Client: The target is a nucleotidyltransferase domain-containing protein from an Omnitrophica bacterium.

Target sequence: MLKTEAPIGQIVNEVADFLSKYIKVNKLILFGSYGSGNPSKESDFDIAVISEDLEKMTILERMKLFSKAAILVDSRVELKGFGRSEFLKPEKASLLKMIKEEGKVVYSD

Starting nanobody, numbered sequentially along the chain: QVQLVESGGGLVQVGGSLRLSCVVSGSDFSLYSVGWYRQAPGKRREMVADIYRNGGTFYAGSVKGRFTISRDNAKKTSYLQMNNVKPEDTGVYYCRLNFNKPYWGQGTQVTVSS

Predicted structure:
Amino acid sequence: MLKTEAPIGQIVNEVADFLSKYIKVNKLILFGSYGSGNPSKESDFDIAVISEDLEKMTILERMKLFSKAAILVDSRVELKGFGRSEFLKPEKASLLKMIKEEGKVVYSD
Amino acid sequence: QVQLVESGGGLVQVGGSLRLSCVVSGSDFSLYSVGWYRQAPGKRREMVADIYRNGGTFYAGSVKGRFTISRDNAKKTSYLQMNNVKPEDTGVYYCRLNFNKPYWGQGTQVTVSS
Repeated sequence: MLKTEAPIGQIVNEVADFLSKYIKVNKLILFGSYGSGNPSKESDFDIAVISEDLEKMTILERMKLFSKAAILVDSRVELKGFGRSEFLKPEKASLLKMIKEEGKVVYSD
Repeated sequence: QVQLVESGGGLVQVGGSLRLSCVVSGSDFSLYSVGWYRQAPGKRREMVADIYRNGGTFYAGSVKGRFTISRDNAKKTSYLQMNNVKPEDTGVYYCRLNFNKPYWGQGTQVTVSS
């Protein structure tokens, strides 16, 4: 049986390394498949990207960068970007607030 | 333990070609991305090219179109084919194995002469 999967820790490090070519990565936070209830073997790796540089990027620029990361690193990666300032003071009842309180920090600068 | 050994460096004339090799031992090579970096005297080490587990590649703008990174998982080896070299390509070239932290080789010197 061929091994076709890298461990999540390896994937996180590769995501951080790739993104760092373009932006300063402050944190990567793994948040689970909370919307789907329970991840399957083909579930996405939902990773929040906290970066001060994302505040300067258009939505299209972010989408292009994150798509390239998924293509190069692992197609199961799904990235959601957040600015550093909004991470410090997230809106009530927001996805970001849930990520900050319940997510697992898997990379920090 | 993981060891990376670069080879293939040397003197090359401007416009010429050179192929660098990085042999990795002590690891399951197929599970890792591989990078090539270089450092010129008095400068910081800079990324040159990366090749990912799925074979996807990324190049620094200064070498795109001239250099080609590749890998052979059976031989646990990454190659950097350097074509149309320029004086600014002079430096020590390192391979890097990206895991939970970086592993580096000792480097191989490339010198571009006119």

Consultant: All structures and binding effects here are computed predictions, not measurements.

Client: What does Phe58Lys do in the nanobody's CDR2?

Consultant: Predicted affinity is far lower. The original ring lies against the target's Phe18, Lys21 and Tyr22, whereas the mutant has no reliable pose. A positive charge near the target's Lys21 and Lys68 may be repelled.

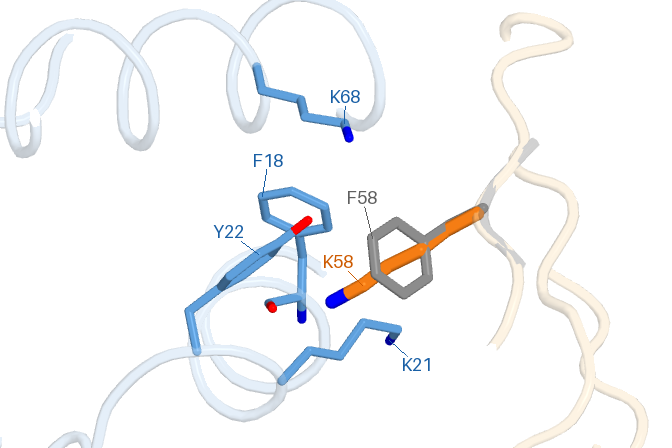
Phe58Lys overlaid on the earlier pose near Phe18, Lys21, Tyr22 and Lys68, with the old side chain gray, the new one orange and target residues blue. Throughout, dashed lines are the polar contacts of just the one model drawn; the text counts only contacts that most of the models share.

Client: And the opposite charge, Phe58Asp?

Consultant: Predicted affinity is essentially unchanged. Aspartate forms salt bridges with the target's Lys21 and Lys68 and a hydrogen bond to Tyr22, while the binder's Leu31 gains a backbone hydrogen bond to target Gln10. These may offset the lost ring packing. The starting design remains the running best.

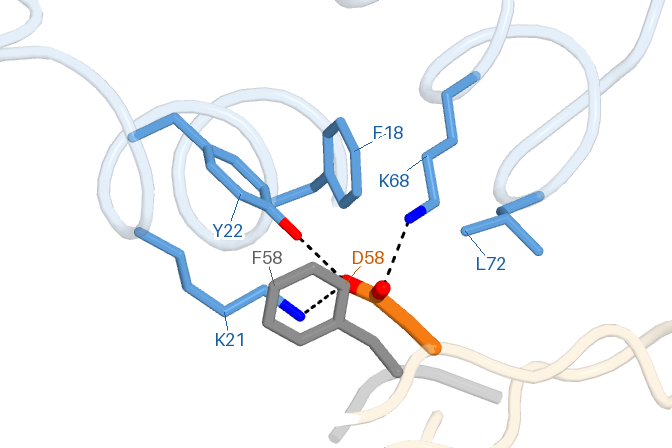
Phe58Asp with target Phe18, Lys21, Tyr22 and Lys68.

Client: What about Phe58Trp?

Consultant: This is expected to be a stronger binder, and it becomes the running best. Tryptophan no longer packs against the target's Phe18, but still rests on Lys21 and hydrogen-bonds to Tyr22. Combining a broad ring with a polar group probably suits this mixed surface.

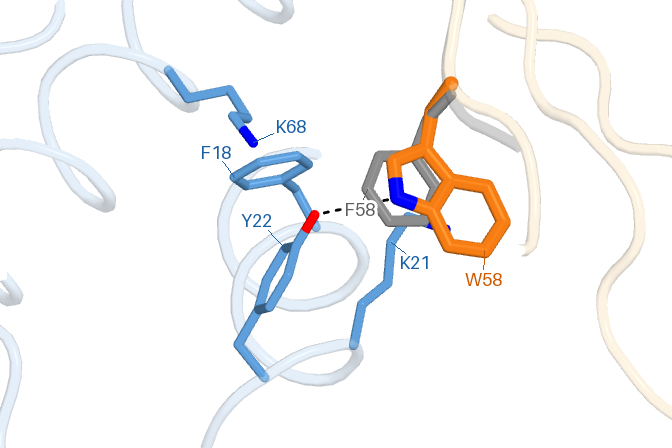
Phe58Trp beside target Phe18, Lys21 and Tyr22.

Client: With Trp58 in place, how does Arg53Lys in CDR2 fare?

Consultant: Predicted affinity is lower. Arginine touches the target's Ala6, forms salt bridges with Glu14 and Asp74, and hydrogen-bonds to the Val73 backbone. Lysine keeps only the Asp74 bridge, perhaps because its small amine cannot span partners as arginine's broad tip does. Elsewhere, binder Tyr52 gains a hydrogen bond to target Lys21, and binder Asn98 loses its backbone bond to Gln10.

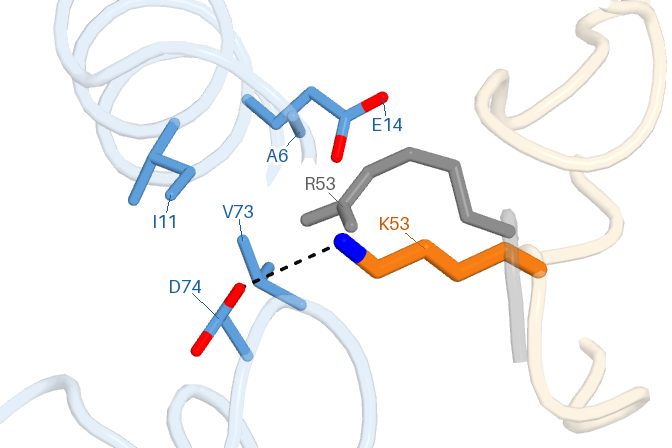
Arg53Lys among target Ala6, Glu14, Val73 and Asp74.

Client: Next door, what happens with Tyr52Gln?

Consultant: A much weaker binder is expected. The tyrosine covers the target's Leu72 and Val73, and no dependable pose emerges with glutamine. A flexible, polar side chain is probably a poor substitute for a ring on that hydrophobic patch.

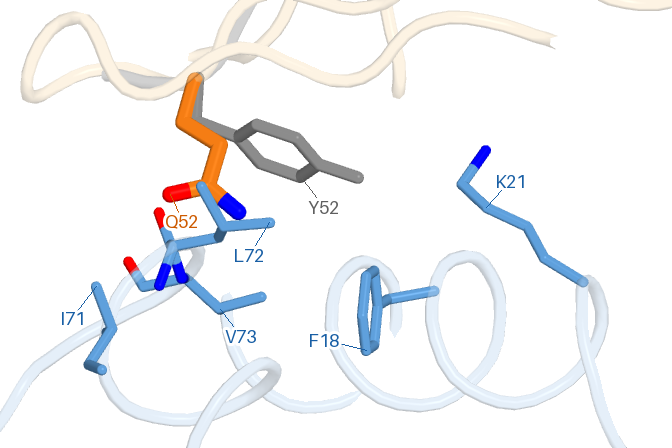
Tyr52Gln overlaid on the earlier pose near target Leu72 and Val73.

Client: How about Arg53Met?

Consultant: Predicted affinity falls sharply, and the binding pose is uncertain. Methionine is long but neutral, so it cannot reproduce arginine's salt bridges or its hydrogen bond to the target's Val73 backbone. Together with the lysine result, this suggests that neither length nor charge alone is enough.

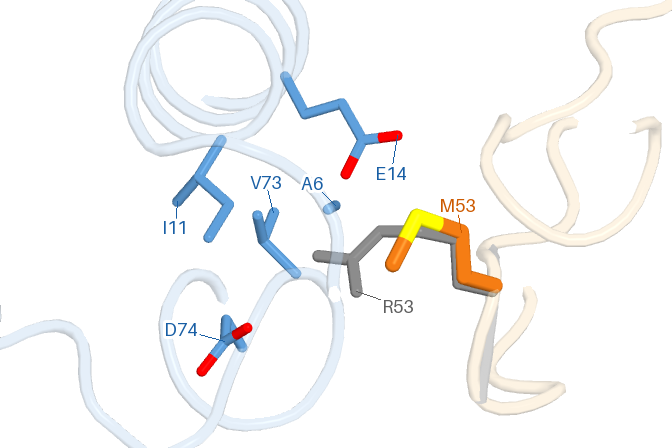
Arg53Met overlaid on the earlier pose near target Glu14, Val73 and Asp74.

Client: What does Asp50Gly do, also in CDR2?

Consultant: It is expected to be a far weaker binder. Asp50 forms a salt bridge with the target's Lys21, and the mutant cannot be placed with confidence. Glycine removes that charge and may also loosen the binder's backbone; either could matter.

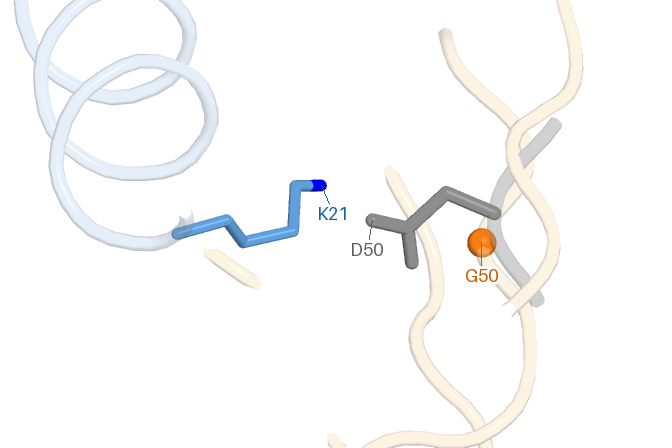
Asp50Gly with target Lys21.

Client: And the pair Trp58Leu + Asn98Leu?

Consultant: Predicted affinity is higher, making this the running best. Leu58 gives up the hydrogen bond to the target's Tyr22 but packs against Phe18 and Lys21. In CDR3, Leu98 trades asparagine's hydrogen bond to target Asp17 for packing against Glu14 and Asp17, keeping the backbone bond to Gln10. Even charged side chains have carbon stretches that a leucine can cover.

Meanwhile, binder Ser33 loses its side-chain hydrogen bond to Glu14, and binder Arg96 comes near the like-charged Lys21. This mutant alone cannot tell us which leucine helps.

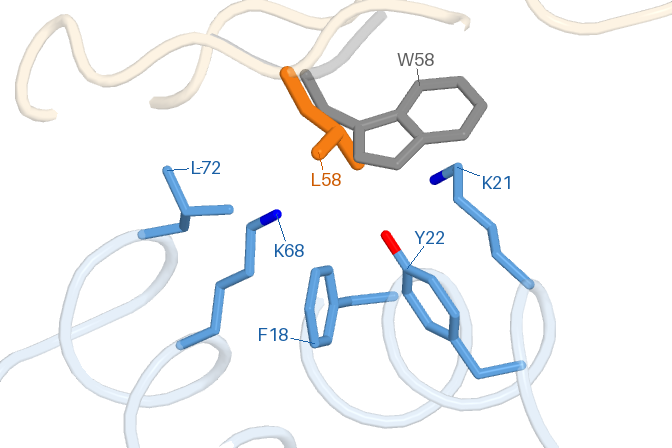
Trp58Leu near target Phe18, Lys21 and Tyr22.

Client: Building on both leucines, what about Ser33Gln + Tyr52Asp?

Consultant: This should be a much weaker binder by prediction, with no trustworthy pose. In the running best, Ser33 in CDR1 makes a backbone hydrogen bond to the target's Glu14, and Tyr52 covers Leu72 and Val73. Putting a charge on that hydrophobic patch is a plausible cause, given Tyr52Gln, but Gln33 could contribute.

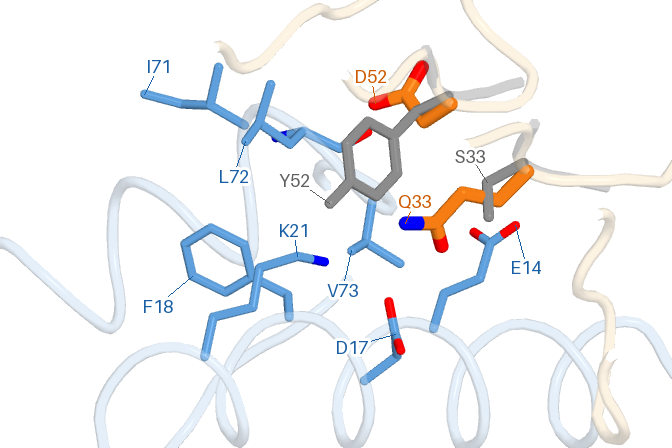
Ser33Gln + Tyr52Asp overlaid on the earlier pose near target Glu14, Leu72 and Val73.

Client: How does Tyr32Leu + Arg53Tyr come out?

Consultant: Far lower in predicted affinity, and its placement is unresolved. The pair removes the CDR1 ring that rests on the target's Gln10, along with arginine's links to Glu14, Asp74 and the Val73 backbone. Earlier substitutions make position 53 the likelier cause, though the effects are not separated here.

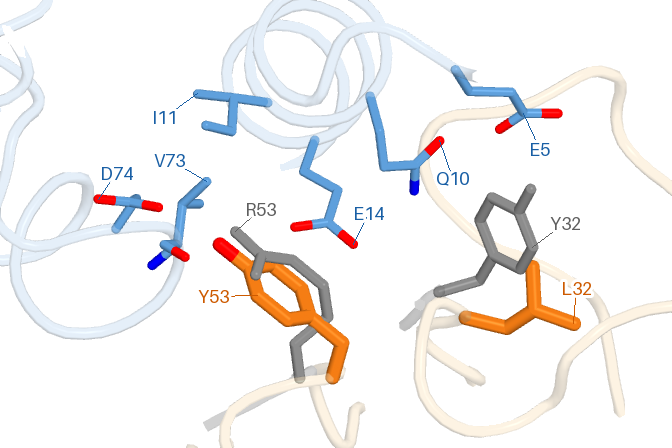
Tyr32Leu + Arg53Tyr overlaid on the earlier pose near target Gln10, Glu14, Val73 and Asp74.

Client: What about Asn100Thr in CDR3?

Consultant: Predicted affinity drops steeply. Asn100 only grazes the target's Asn13, yet the threonine mutant has no convincing pose. The contacts do not explain this; a change in the loop's shape is one possibility.

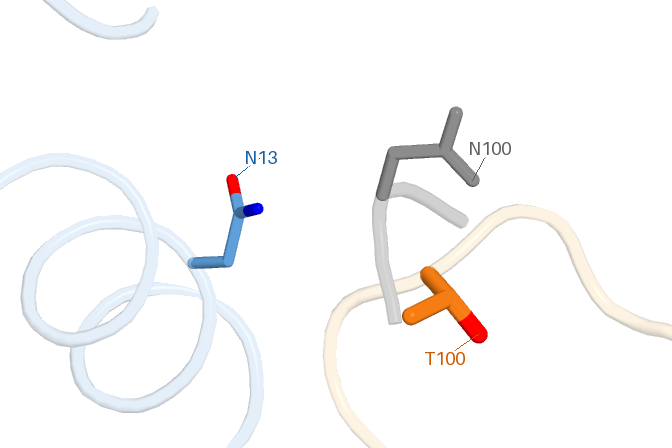
Asn100Thr overlaid on the earlier pose beside target Asn13.

Client: Back in CDR2, what does Thr57Pro + Leu58Gly give?

Consultant: The expectation is a far weaker binder, without a reliable pose. Thr57 just brushes the target's Leu72, while Leu58 lies against Phe18 and Lys21. Glycine leaves no side chain for that packing, and proline may distort the backbone, so either substitution could be responsible.

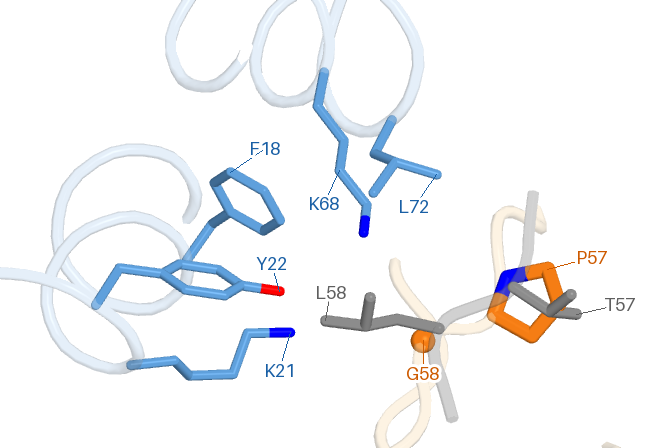
Thr57Pro + Leu58Gly near target Phe18, Lys21 and Leu72.

Client: And Ser33Ile?

Consultant: Predicted affinity rises, and this becomes the running best. Where serine made a backbone hydrogen bond to the target's Glu14, isoleucine packs against that residue, probably benefiting from its larger nonpolar surface. Binder Leu31 also gains a backbone hydrogen bond to target Gln10. The improvement comes despite binder Leu98 losing its bond to Gln10 and Arg53 losing its salt bridge to Asp74.

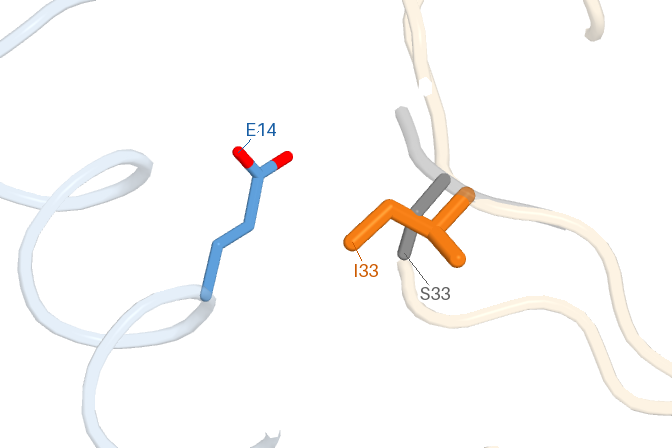
Ser33Ile beside target Glu14.

Client: With Ile33 carried forward, what does Leu58Gln do?

Consultant: It is expected to be a much weaker binder. Glutamine touches the target's Phe18 and Tyr22 and hydrogen-bonds to Tyr22, but leucine's packing on Lys21 disappears, as does binder Tyr32's on Gln10. Phenylalanine, tryptophan, leucine and aspartate at 58 all engage Lys21, by packing or by charge, so that contact may matter more than a bond to Tyr22.

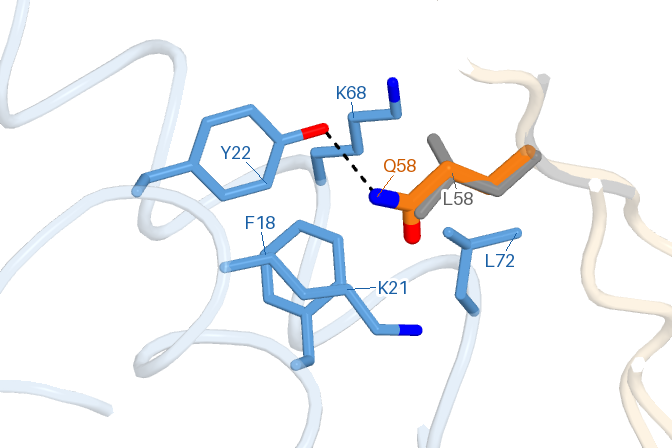
Leu58Gln among target Phe18, Lys21 and Tyr22.

Client: What about Asp50Asn + Arg96Gly?

Consultant: Predicted affinity is much lower, and no pose is credible. The binder's Asp50 pairs with the target's Lys21, and Arg96 in CDR3 pairs with Asp17, though each also sits near a like charge. The mutant removes the repulsions and the salt bridges together. The charged arrangement seems favorable overall, but I cannot divide the loss between the substitutions.

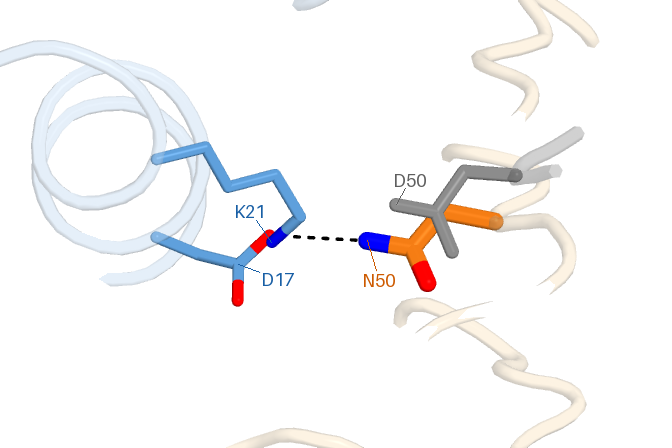
Asp50Asn near target Asp17 and Lys21.

Client: How does Arg53Tyr fare by itself?

Consultant: It gives a far lower predicted affinity and an uncertain pose. Here arginine forms a salt bridge with the target's Glu14 and a hydrogen bond to the Val73 backbone, which a neutral ring is unlikely to match. So this substitution is damaging even without Tyr32Leu, whose own effect remains unknown.

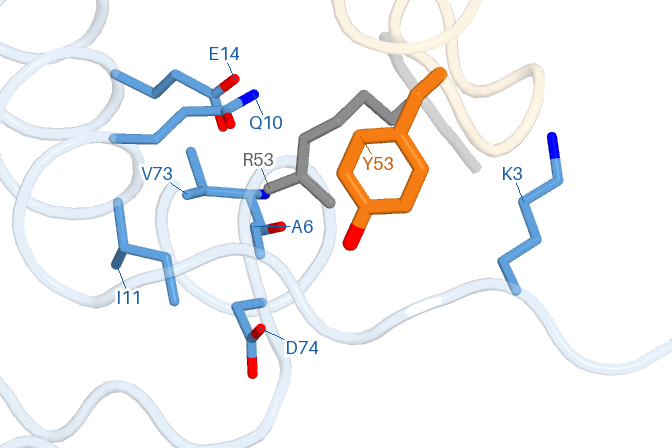
Arg53Tyr overlaid on the earlier pose near target Glu14, Val73 and Asp74.

Client: And Thr57Ala?

Consultant: Predicted affinity stays about level, so the running best keeps threonine. Both residues make only glancing contact with the target's Leu72, suggesting that this side chain contributes little to the interface.

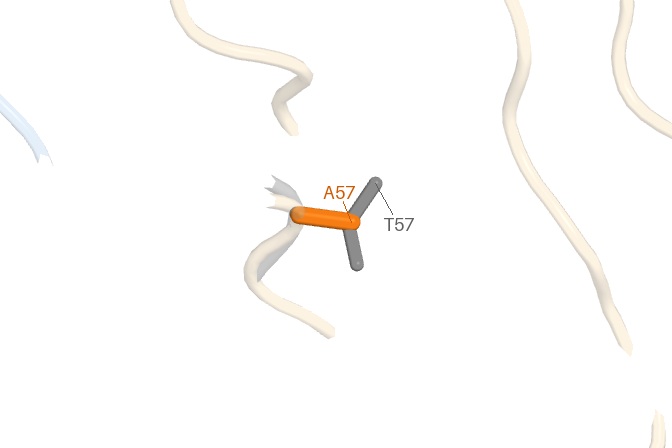
Thr57Ala, with no target residue close enough to be drawn.

Client: What happens with Leu98Asn, restoring the starting residue?

Consultant: A much weaker binder is expected. Asparagine recovers its hydrogen bond to the target's Asp17 but loses leucine's packing against Glu14 and Asp17. This isolates position 98: in the present background, nonpolar coverage appears to be worth more than that bond, perhaps because water readily supplies such bonds anyway.

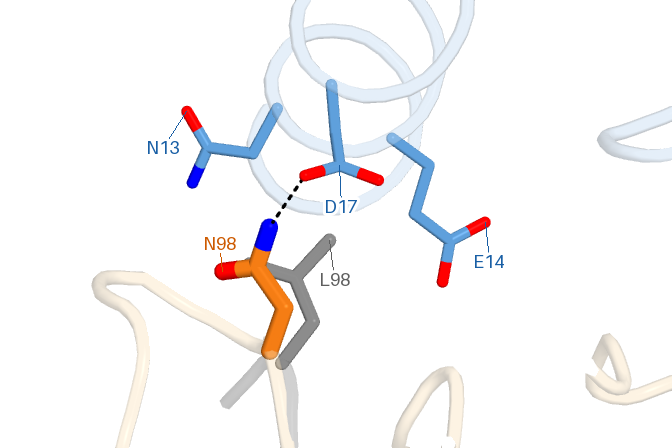
Leu98Asn beside target Asn13, Glu14 and Asp17.

Client: What about Gly56Tyr + Leu98Ser?

Consultant: Predicted affinity is far lower. In CDR2, Gly56 scarcely reaches the target's Leu72, whereas tyrosine packs against Leu72 and Lys68 and hydrogen-bonds to Lys68. Ser98 replaces leucine's packing with a hydrogen bond to Glu14.

Other contacts shift too: binder Tyr52 leaves target Val73 and gains Phe18, binder Asn54 loses its bond to the Ile71 backbone, binder Leu31 touches Thr4, and binder Arg96 no longer sits close to Lys21. Losing Leu98 is a likely cause, given the asparagine result, but Tyr56 may also disturb the fit.

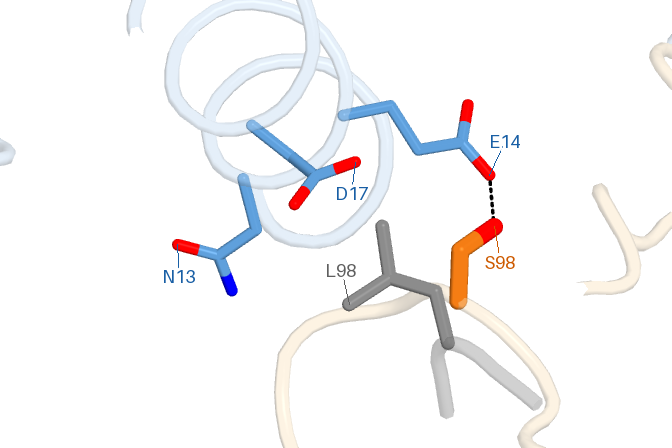
Leu98Ser near target Asn13, Glu14 and Asp17.

Client: Which design is best overall?

Consultant: The one carrying Ser33Ile + Phe58Leu + Asn98Leu. Its predicted affinity is far higher than the starting design's, and its interface is modelled with confidence.

Final sequence: QVQLVESGGGLVQVGGSLRLSCVVSGSDFSLYIVGWYRQAPGKRREMVADIYRNGGTLYAGSVKGRFTISRDNAKKTSYLQMNNVKPEDTGVYYCRLLFNKPYWGQGTQVTVSS

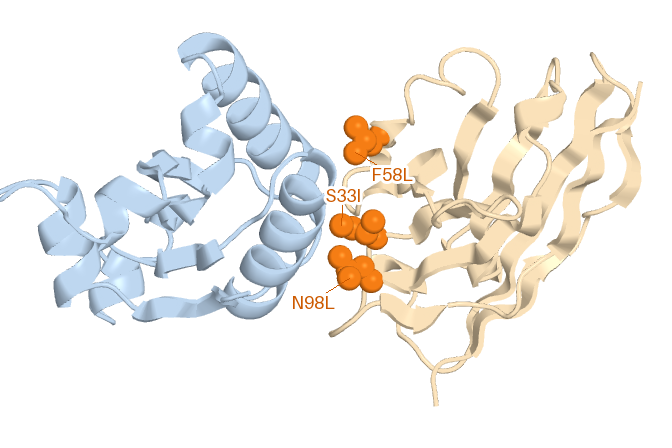
The final complex, with the target pale blue, the binder pale orange and the side chains that differ from the start as orange spheres.

Client: What does this target want from a binder?

Consultant: The predictions favor nonpolar packing on its helical surface, alongside well-placed charges. Binder positions 33 and 98 favor branched hydrophobic side chains, with Ile33 against the target's Glu14 and Leu98 against Glu14 and Asp17. Position 58 favors a side chain that engages target Lys21, as leucine does while also covering Phe18. Tyr52 supplies a ring over the target's Leu72 and Val73.

Among the binder's charges, the predictions favor Arg53, reaching Glu14 and the Val73 backbone, and Asp50, paired with Lys21. Arg96 pairs with Asp17, although it is never changed alone. Binder Leu31 and Tyr32 meet Gln10, Met47 meets Lys21, Asn54 meets Ile71 and Phe99 meets Asn13, but their individual importance is untested.

The predictions argue against lysine or glutamine at 58, small polar residues at 98, swapping the ring at 52 for a polar side chain, and replacing Arg53 or removing Asp50's side chain. Light contact is no guarantee of freedom either: position 57 tolerates alanine, but position 100 does not tolerate threonine.